# Side-chain swaps in a minibinder against a thioredoxin-like protein

The target is a thioredoxin-like fold domain-containing protein from Sulfuriflexus mobilis.

Target sequence: MKLVLLLAGPYSSCVKTQQIWQETCTKQNIELEVIDLEHTQGQALADRLNLKSFPALILSQKVIAVGNPDKQKAEKIMAGLIANAAR

Starting minibinder: MTEEELEYYERIFRYLARRAIRRNGKDANFKLYIFDENGKIVASFVSKNGKHFIYAYDGDKRVLYREIEID

Predicted structure:
Amino acid sequence: MKLVLLLAGPYSSCVKTQQIWQETCTKQNIELEVIDLEHTQGQALADRLNLKSFPALILSQKVIAVGNPDKQKAEKIMAGLIANAAR
Amino acid sequence: MTEEELEYYERIFRYLARRAIRRNGKDANFKLYIFDENGKIVASFVSKNGKHFIYAYDGDKRVLYREIEID
């Protein structure tokens, strides 16, 4: 399972969100790719998925979460992803 | 929020809005949102009735940053 975190710049809210998702993915040995919207790849992904809100967490071309969860919310989302993948 | 940060958001909004308008027409109504670490909006884009606005947020107050043209 590989997750993509699409960030809206190097600003303080995105830095914290990146840290939270990186820690959460590392605990579960899950690969995380971080892409910023300033890059063509990030812009193309946002357009392809018609994303309206940022930052966004994406799995397999589907938006899983938007915004900036705290650590506990991120862990709950991750637990749900792992449970769904085990089916 | 700095002017550099708002200019970054404007670049992103212009790209995504141009794509959305090309798909849905000049009069398409839609919004884009950037959230901070606390789940609050820091910037938004509004397309309404052919007009396009970028807002910055000062706490719970929405402040017009710029009206722009999307080509």
């Amino acid at each position: 399972m590989k997750l993509v975190l699409l960030l809206a710049g190097p600003y303080s809210s995105c830095v914290k969100t990146q840290q939270i998702w990186q820690e959460t993915c590392t605990k579960q040995n899950i690969e995380l790719e971080v892409i910023d919207l300033e890059h063509t790849q990030g812009q193309a992904l946002a357009d392809r998925l018609n994303l309206k809100s940022f930052p966004a967490l994406i799995l397999s071309q589907k938006v899983i979460a938007v915004g900036n969860p705290d650590k506990q919310k991120a862990e709950k989302i991750m637990a749900g992803l792992i449970a769904n993948a085990a089916r | 929020m700095t002017e550099e940060e708002l200019e970054y958001y404007e670049r992103i909004f212009r790209y995504l809005a141009r794509r959305a308008i090309r798909r849905n027409g000049k009069d398409a109504n839609f919004k884009l949102y950037i959230f901070d670490e606390n789940g609050k909006i820091v910037a938004s884009f509004v397309s309404k009735n052919g007009k396009h606005f970028i807002y910055a947020y000062d706490g719970d107050k929405r402040v017009l940053y710029r009206e722009i043209e999307i080509d």

All structures and outcomes described here come from computational predictions of the binding interface, not from measurement.

## Step 1: p.Leu16Gln/p.Arg19Lys/p.Phe35Tyr

These binder swaps are predicted to diminish binding sharply, so the starting design remains the running best. Originally, helix residue Leu16 rests on target Ala46 and Phe54, Arg19 forms a salt bridge with target Asp47, and strand residue Phe35 lies against target Ser53 and Gly67. The variant cannot be placed reliably. Polar glutamine may suit the hydrophobic patch poorly, but no swap is isolated.

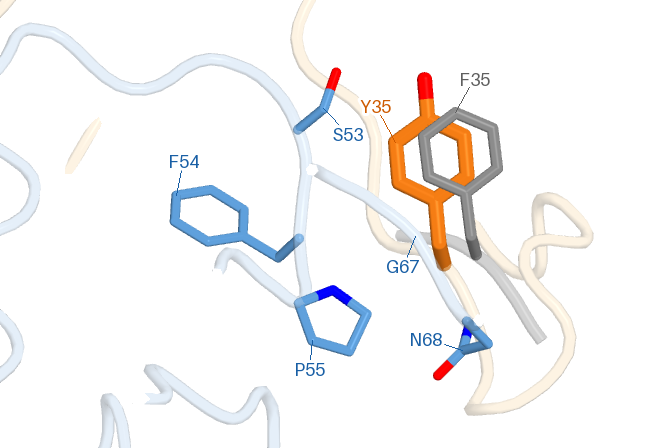
Binder p.Phe35Tyr, laid onto the earlier pose near target Ser53, Phe54 and Gly67, with the old side chain gray, the new one orange and target residues blue. Throughout, dashed lines are the polar contacts of just the one model drawn; the description keeps to bonds found in a majority of the models.

## Step 2: p.Tyr8His/p.Glu37Pro

This variant is predicted to bind worse and is dropped. Binder Tyr8, in the helix, hydrogen-bonds to target Asp36 and the Gly9 backbone. The shorter histidine bonds to the target's Ala8 backbone instead. In the binder loop, Pro37 keeps the glutamate's contacts with target Ser13 and Lys16, but lacks a charge to complement that lysine. Either swap could be responsible.

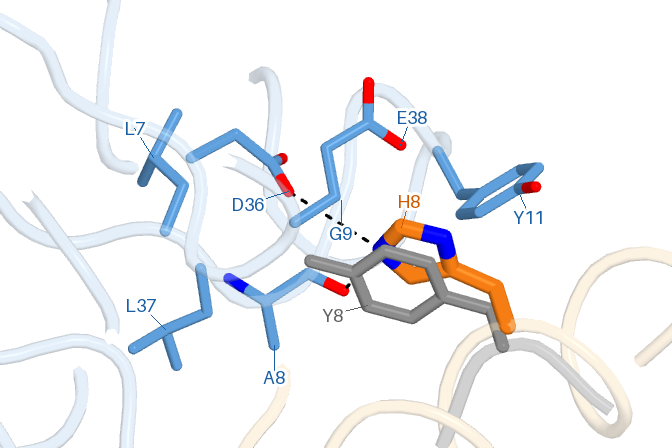
Binder p.Tyr8His beside target Ala8, Gly9 and Asp36.

## Step 3: p.Tyr9Gly/p.Ile34Glu/p.Glu37Arg

A large predicted drop in binding rules out this combination, which yields no dependable pose. Glycine removes the binder ring that meets target Tyr11, Glu34 puts a charge where isoleucine touches target Ala8 and Phe54, and Arg37 could repel target Lys16. Each is a plausible liability.

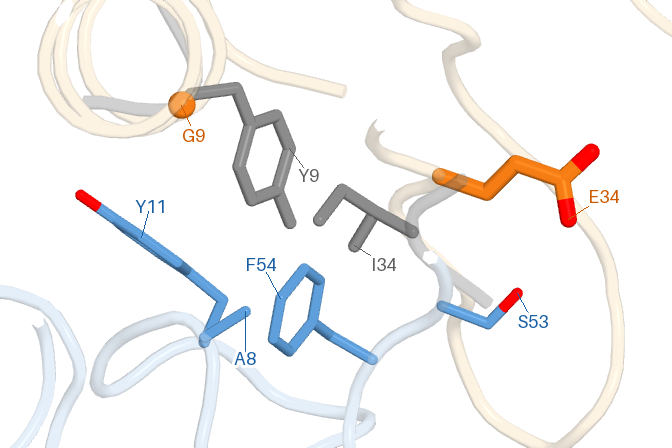
Binder p.Ile34Glu/p.Tyr9Gly, laid onto the earlier pose near target Ala8, Tyr11 and Phe54.

## Step 4: p.Tyr15Met/p.Tyr33Lys/p.Gly39Asn

Together these swaps are predicted to boost binding, and the variant becomes the running best. Binder Met15 keeps the contact with target Gln43. Lys33 loses the tyrosine's packing against target Ser53 but preserves the backbone pairing with target Lys52 and Phe54. Loop residue Asn39, unlike glycine, touches target Asn68 and hydrogen-bonds to its backbone. That bond may help offset the loss of binder Arg19's salt bridge, though the credit cannot be divided.

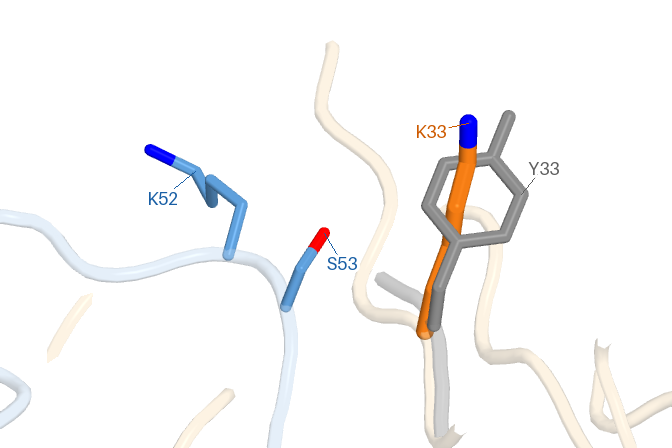
Binder p.Tyr33Lys beside target Lys52 and Ser53.

## Step 5: p.Arg19Phe

On its own, this swap is predicted to diminish binding, and it is not kept. Binder Arg19 lies along target Gln43, Ala44 and Asp47, whereas the ring misses Ala44. Binder Leu16 also loses target Leu37 and Gln43. In this background, looser helix packing may outweigh a new salt bridge from binder Arg22 to target Asp47.

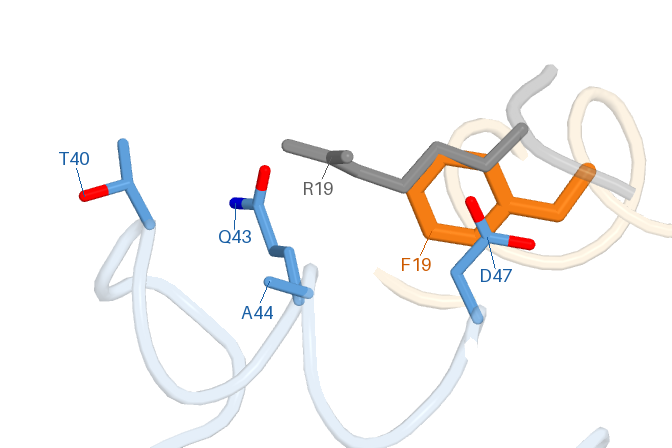
Binder p.Arg19Phe beside target Gln43, Ala44 and Asp47.

## Step 6: p.Leu32Ile/p.Phe45Leu

Predicted binding is essentially unchanged, and the running best stands. Binder Ile32 keeps the leucine's contact with target Lys52 and adds target Phe54, to no evident advantage. Position 45, in the binder's second strand, has no lasting target contact with either side chain.

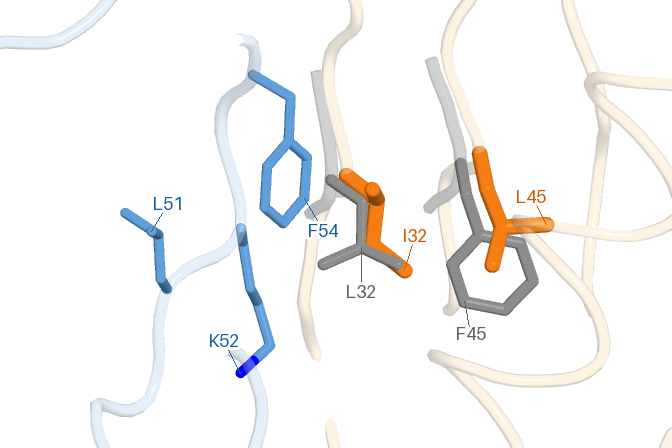
Binder p.Leu32Ile/p.Phe45Leu, shown with target Leu51, Lys52 and Phe54.

## Step 7: p.Tyr8His/p.Arg19Phe/p.Ala20Ile

This variant is predicted to bind about as well as the running best and does not replace it. Binder His8 gives up target Pro10, Tyr11 and Asp36, and Phe19 again misses target Ala44. Helix residue 20 shifts from grazing target Asp47 to grazing Lys52. Since p.Arg19Phe alone is unfavorable here, the accompanying swaps apparently compensate.

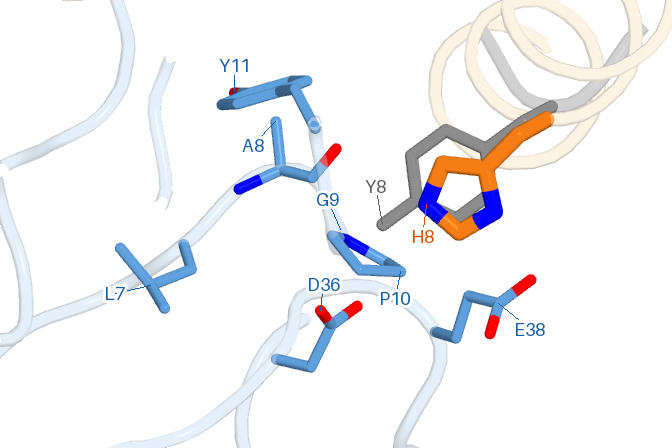
Binder p.Tyr8His beside target Gly9, Pro10, Tyr11 and Asp36.

## Step 8: p.Tyr8Glu/p.Asn39Gly

The pair is predicted to bind far worse, has no trustworthy pose and is discarded. Glutamate replaces the binder's ring with a negative charge near target Asp36 and Glu38, where repulsion is likely. Glycine also removes the side chain that meets target Asn68.

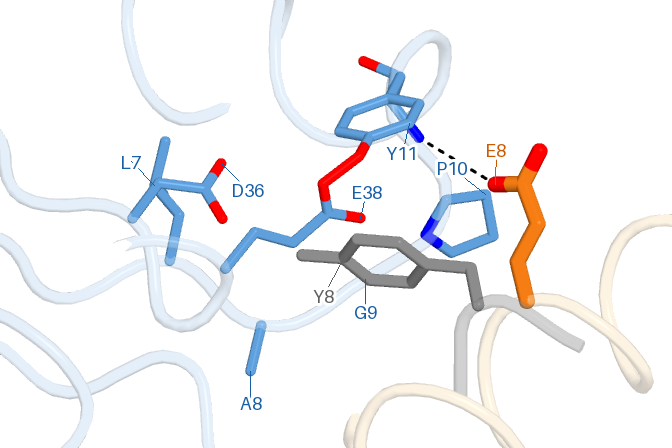
Binder p.Tyr8Glu near target Asp36 and Glu38.

## Step 9: p.Tyr8His/p.Lys31Glu

These swaps leave predicted binding about level, so neither is adopted. Binder His8 again trades the tyrosine's hydrogen bonds for one to the target's Ala8 backbone. New packing by binder Tyr9 and Ile12 against target Ala8 may cushion the change. Strand residue 31 only brushes target Lys52, whichever charge it carries.

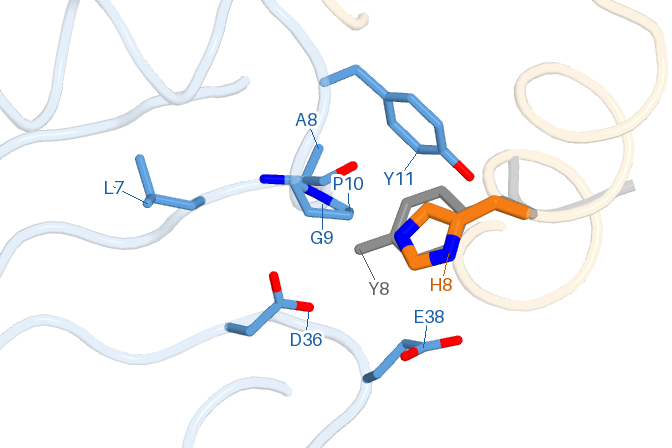
Binder p.Tyr8His beside target Ala8, Gly9 and Glu38.

## Step 10: p.Tyr8His/p.Arg19Phe/p.Glu37Pro

This combination is predicted to diminish binding greatly and is set aside. Binder His8 bonds to target Glu38 and the Ala8 backbone, but not Asp36. Phe19 loses target Ala44, Leu16 loses target Leu37 and Gln43, and Pro37 still touches target Ser13. The contrast with step 7 suggests that adding proline, lacking Ile20, or both, is costly.

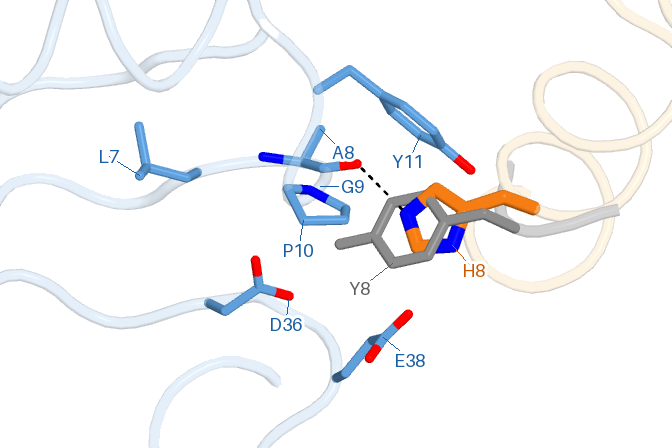
Binder p.Tyr8His beside target Ala8, Asp36 and Glu38.

## Step 11: p.Leu16Val/p.Ile34Leu

Binding is predicted to be much worse, and the running best is retained. Binder Leu16 spans target Leu37, Gln43 and Phe54, but the shorter valine only skims Leu37. Leu34 keeps target Ala8 and adds Phe54. The contacts therefore point to an underfilled patch at binder position 16, although that swap is not isolated.

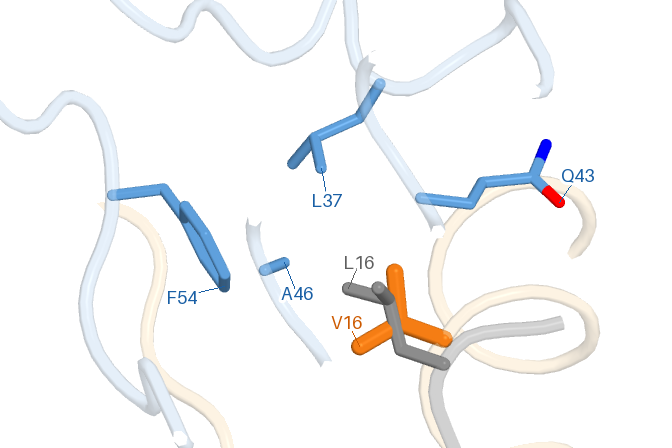
Binder p.Leu16Val beside target Leu37, Gln43 and Phe54.

## Step 12: p.Tyr8Lys/p.Leu16Pro

A steep fall in predicted binding excludes this pair. Of the tyrosine's partners, binder Lys8 keeps only target Tyr11, and it forms no salt bridge with the nearby acids. Pro16 reaches only target Leu37 and may also distort the binder helix, since proline cannot donate a backbone hydrogen bond.

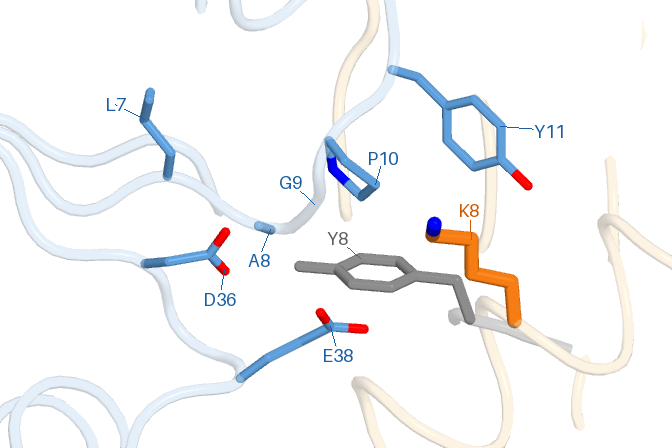
Binder p.Tyr8Lys near target Tyr11, Asp36 and Glu38.

## Step 13: p.Ala20Ile

This single swap is predicted to boost binding and joins the running best. Binder Ala20 grazes target Asp47, and isoleucine extends that light contact to target Lys52. The larger side chain may fill space at the interface edge, but such faint contacts do not fully explain the gain.

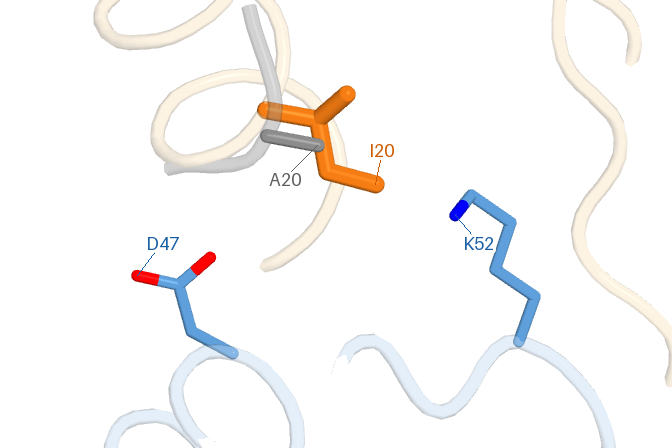
Binder p.Ala20Ile near target Asp47 and Lys52.

## Step 14: p.Arg11Ala/p.Met15Phe/p.Lys31Tyr

The variant is predicted to bind worse and goes no further. Alanine removes the salt bridge from binder Arg11 to target Glu38, a likely cost. Phe15 still meets target Gln43, but binder Leu16 and Arg19 no longer do. Tyr31, like lysine, scarcely reaches target Lys52.

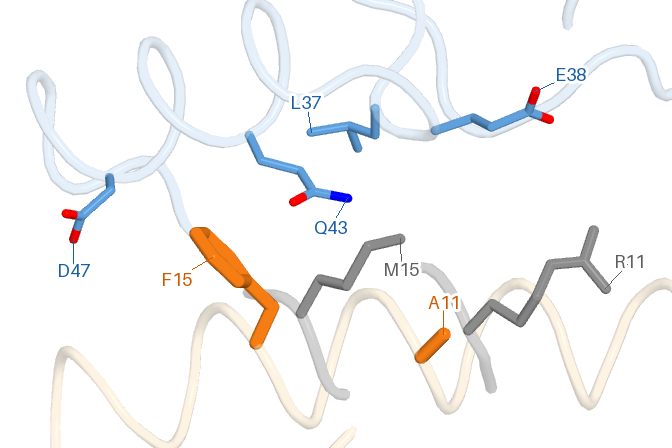
Binder p.Met15Phe/p.Arg11Ala near target Glu38 and Gln43.

## Step 15: p.Phe35Ser

Predicted binding holds steady, and the running best keeps phenylalanine. Binder Ser35 gives up the ring's packing against target Ser53 and Val66, but adds hydrogen bonds to target Asn68 and the Phe54 backbone. Its own backbone bonds persist. Polar contacts seem able to substitute for packing here.

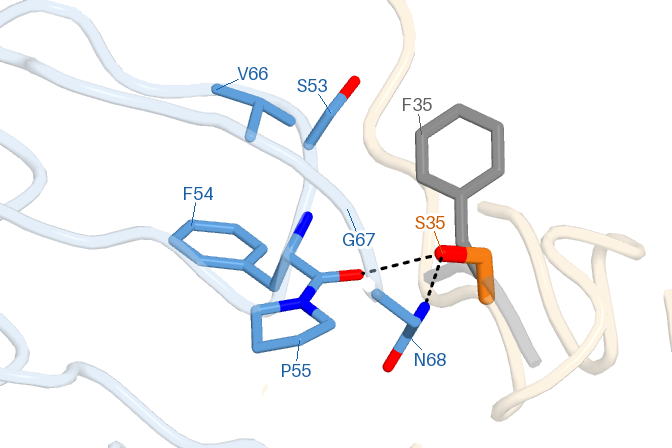
Binder p.Phe35Ser beside target Ser53, Phe54, Val66 and Asn68.

## Step 16: p.Arg19Thr/p.Phe30Asp/p.Lys33His

These swaps are predicted to diminish binding and are not carried forward. Binder Thr19 retains target Asp47 but loses Gln43 and Ala44. Asp30 adds a salt bridge to target Lys52, which phenylalanine only rests against, while His33 preserves the backbone pairing. The new bridge may not repay the lost helix packing.

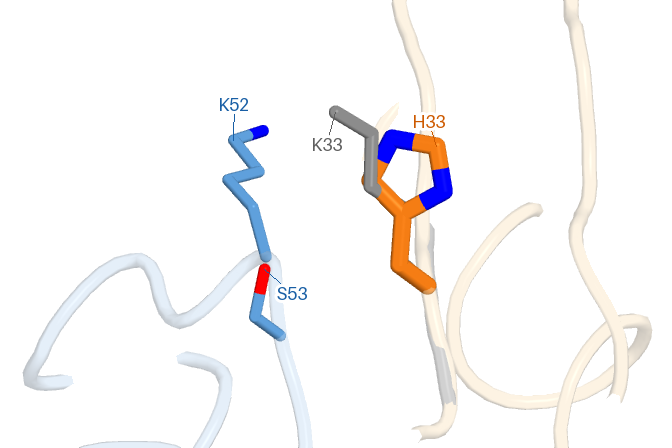
Binder p.Lys33His beside target Lys52 and Ser53.

## Step 17: p.Arg19Phe/p.Val42Lys

This pair is predicted to bind better and becomes the running best. Binder Phe19 covers target Gln43 and Asp47, again missing Ala44. From the second strand, Lys42 hydrogen-bonds to target Ser13, where valine makes no stable contact. Binder Ile34 also gains target Phe54, and Phe35 gains target Gly67. Given step 5, the benefit may come from Lys42 or from Phe19 now having Ile20 beside it.

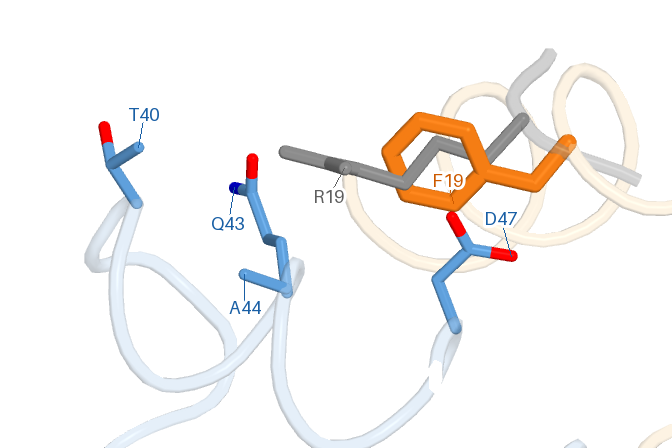
Binder p.Arg19Phe beside target Gln43, Ala44 and Asp47.

## Step 18: p.Tyr8His/p.Lys31Glu

In this background the pair is predicted to diminish binding, and it is rejected. Binder His8 loses the tyrosine's hydrogen bonds without the replacement seen in step 9, and binder Arg11 loses its salt bridge to target Glu38. Glu31 remains marginal to target Lys52. Those missing polar contacts may explain why the same swaps now carry a cost.

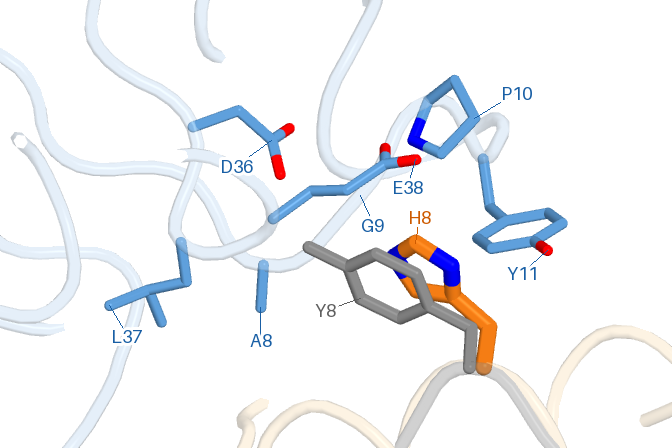
Binder p.Tyr8His beside target Gly9, Asp36 and Glu38.

## Step 19: p.Tyr8His/p.Leu32Ile/p.Glu37Pro

The variant is predicted to bind far worse, leaving the running best in place. Binder His8 bonds to the target's Ala8 backbone but not Asp36, Ile32 adds target Phe54, and Pro37 keeps target Ser13. These contacts hardly explain so large a loss. Proline may strain the binder loop, as every variant carrying it falls behind, though always alongside His8.

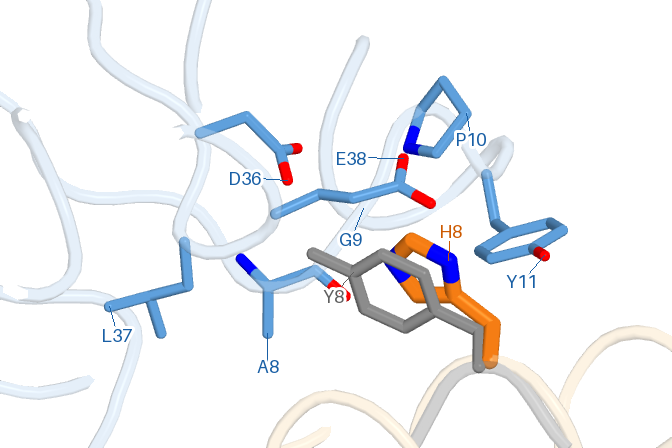
Binder p.Tyr8His beside target Ala8, Gly9 and Asp36.

## The design with p.Tyr15Met/p.Arg19Phe/p.Ala20Ile/p.Tyr33Lys/p.Gly39Asn/p.Val42Lys

The best design overall comes from step 17 and retains the swaps of steps 4 and 13. It is predicted to bind far better than the start, with a confidently modelled interface.

Final sequence: MTEEELEYYERIFRMLARFIIRRNGKDANFKLKIFDENNKIKASFVSKNGKHFIYAYDGDKRVLYREIEID

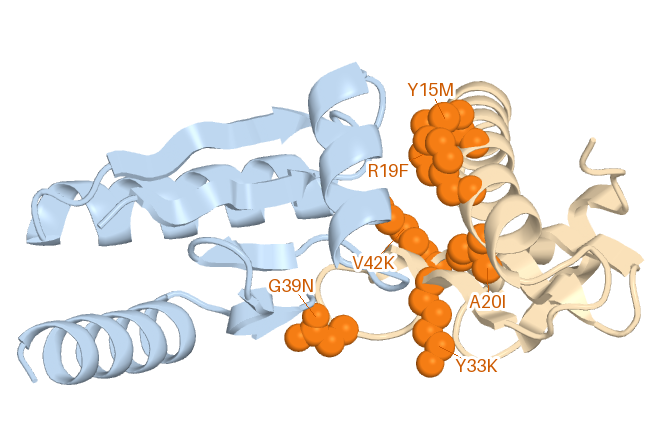
The whole final complex, with the target pale blue, the binder pale orange and side chains that differ from the start as orange spheres.

## What this target wants from a binder

Along the binder helix, the predictions favor tyrosine at position 8, whose ring covers the target's Ala8–Tyr11 loop while it hydrogen-bonds to target Gly9 and Asp36. Histidine at best breaks even. They also favor Arg11 opposite target Glu38 and hydrophobic side chains, Ile12 and Leu16, over the target's Leu37 and Phe54 patch. Isoleucine at binder position 20 is the only gain isolated to one swap. Phe19 depends on its context, and binder Arg23 supplies a salt bridge to target Asp47.

Along the binder strand, positions 33 and 35 pair with the target backbone at Lys52 and Phe54, and their side chains can vary, while hydrophobic Ile34 meets target Ala8 and Phe54. The favored design adds polar contacts from Asn39 to target Asn68 and from Lys42 to target Ser13.

The predictions argue against charged residues at binder positions 8 and 34, shorter or polar replacements for Leu16, and proline at 16 or 37, although each of these appears only in combination with other swaps.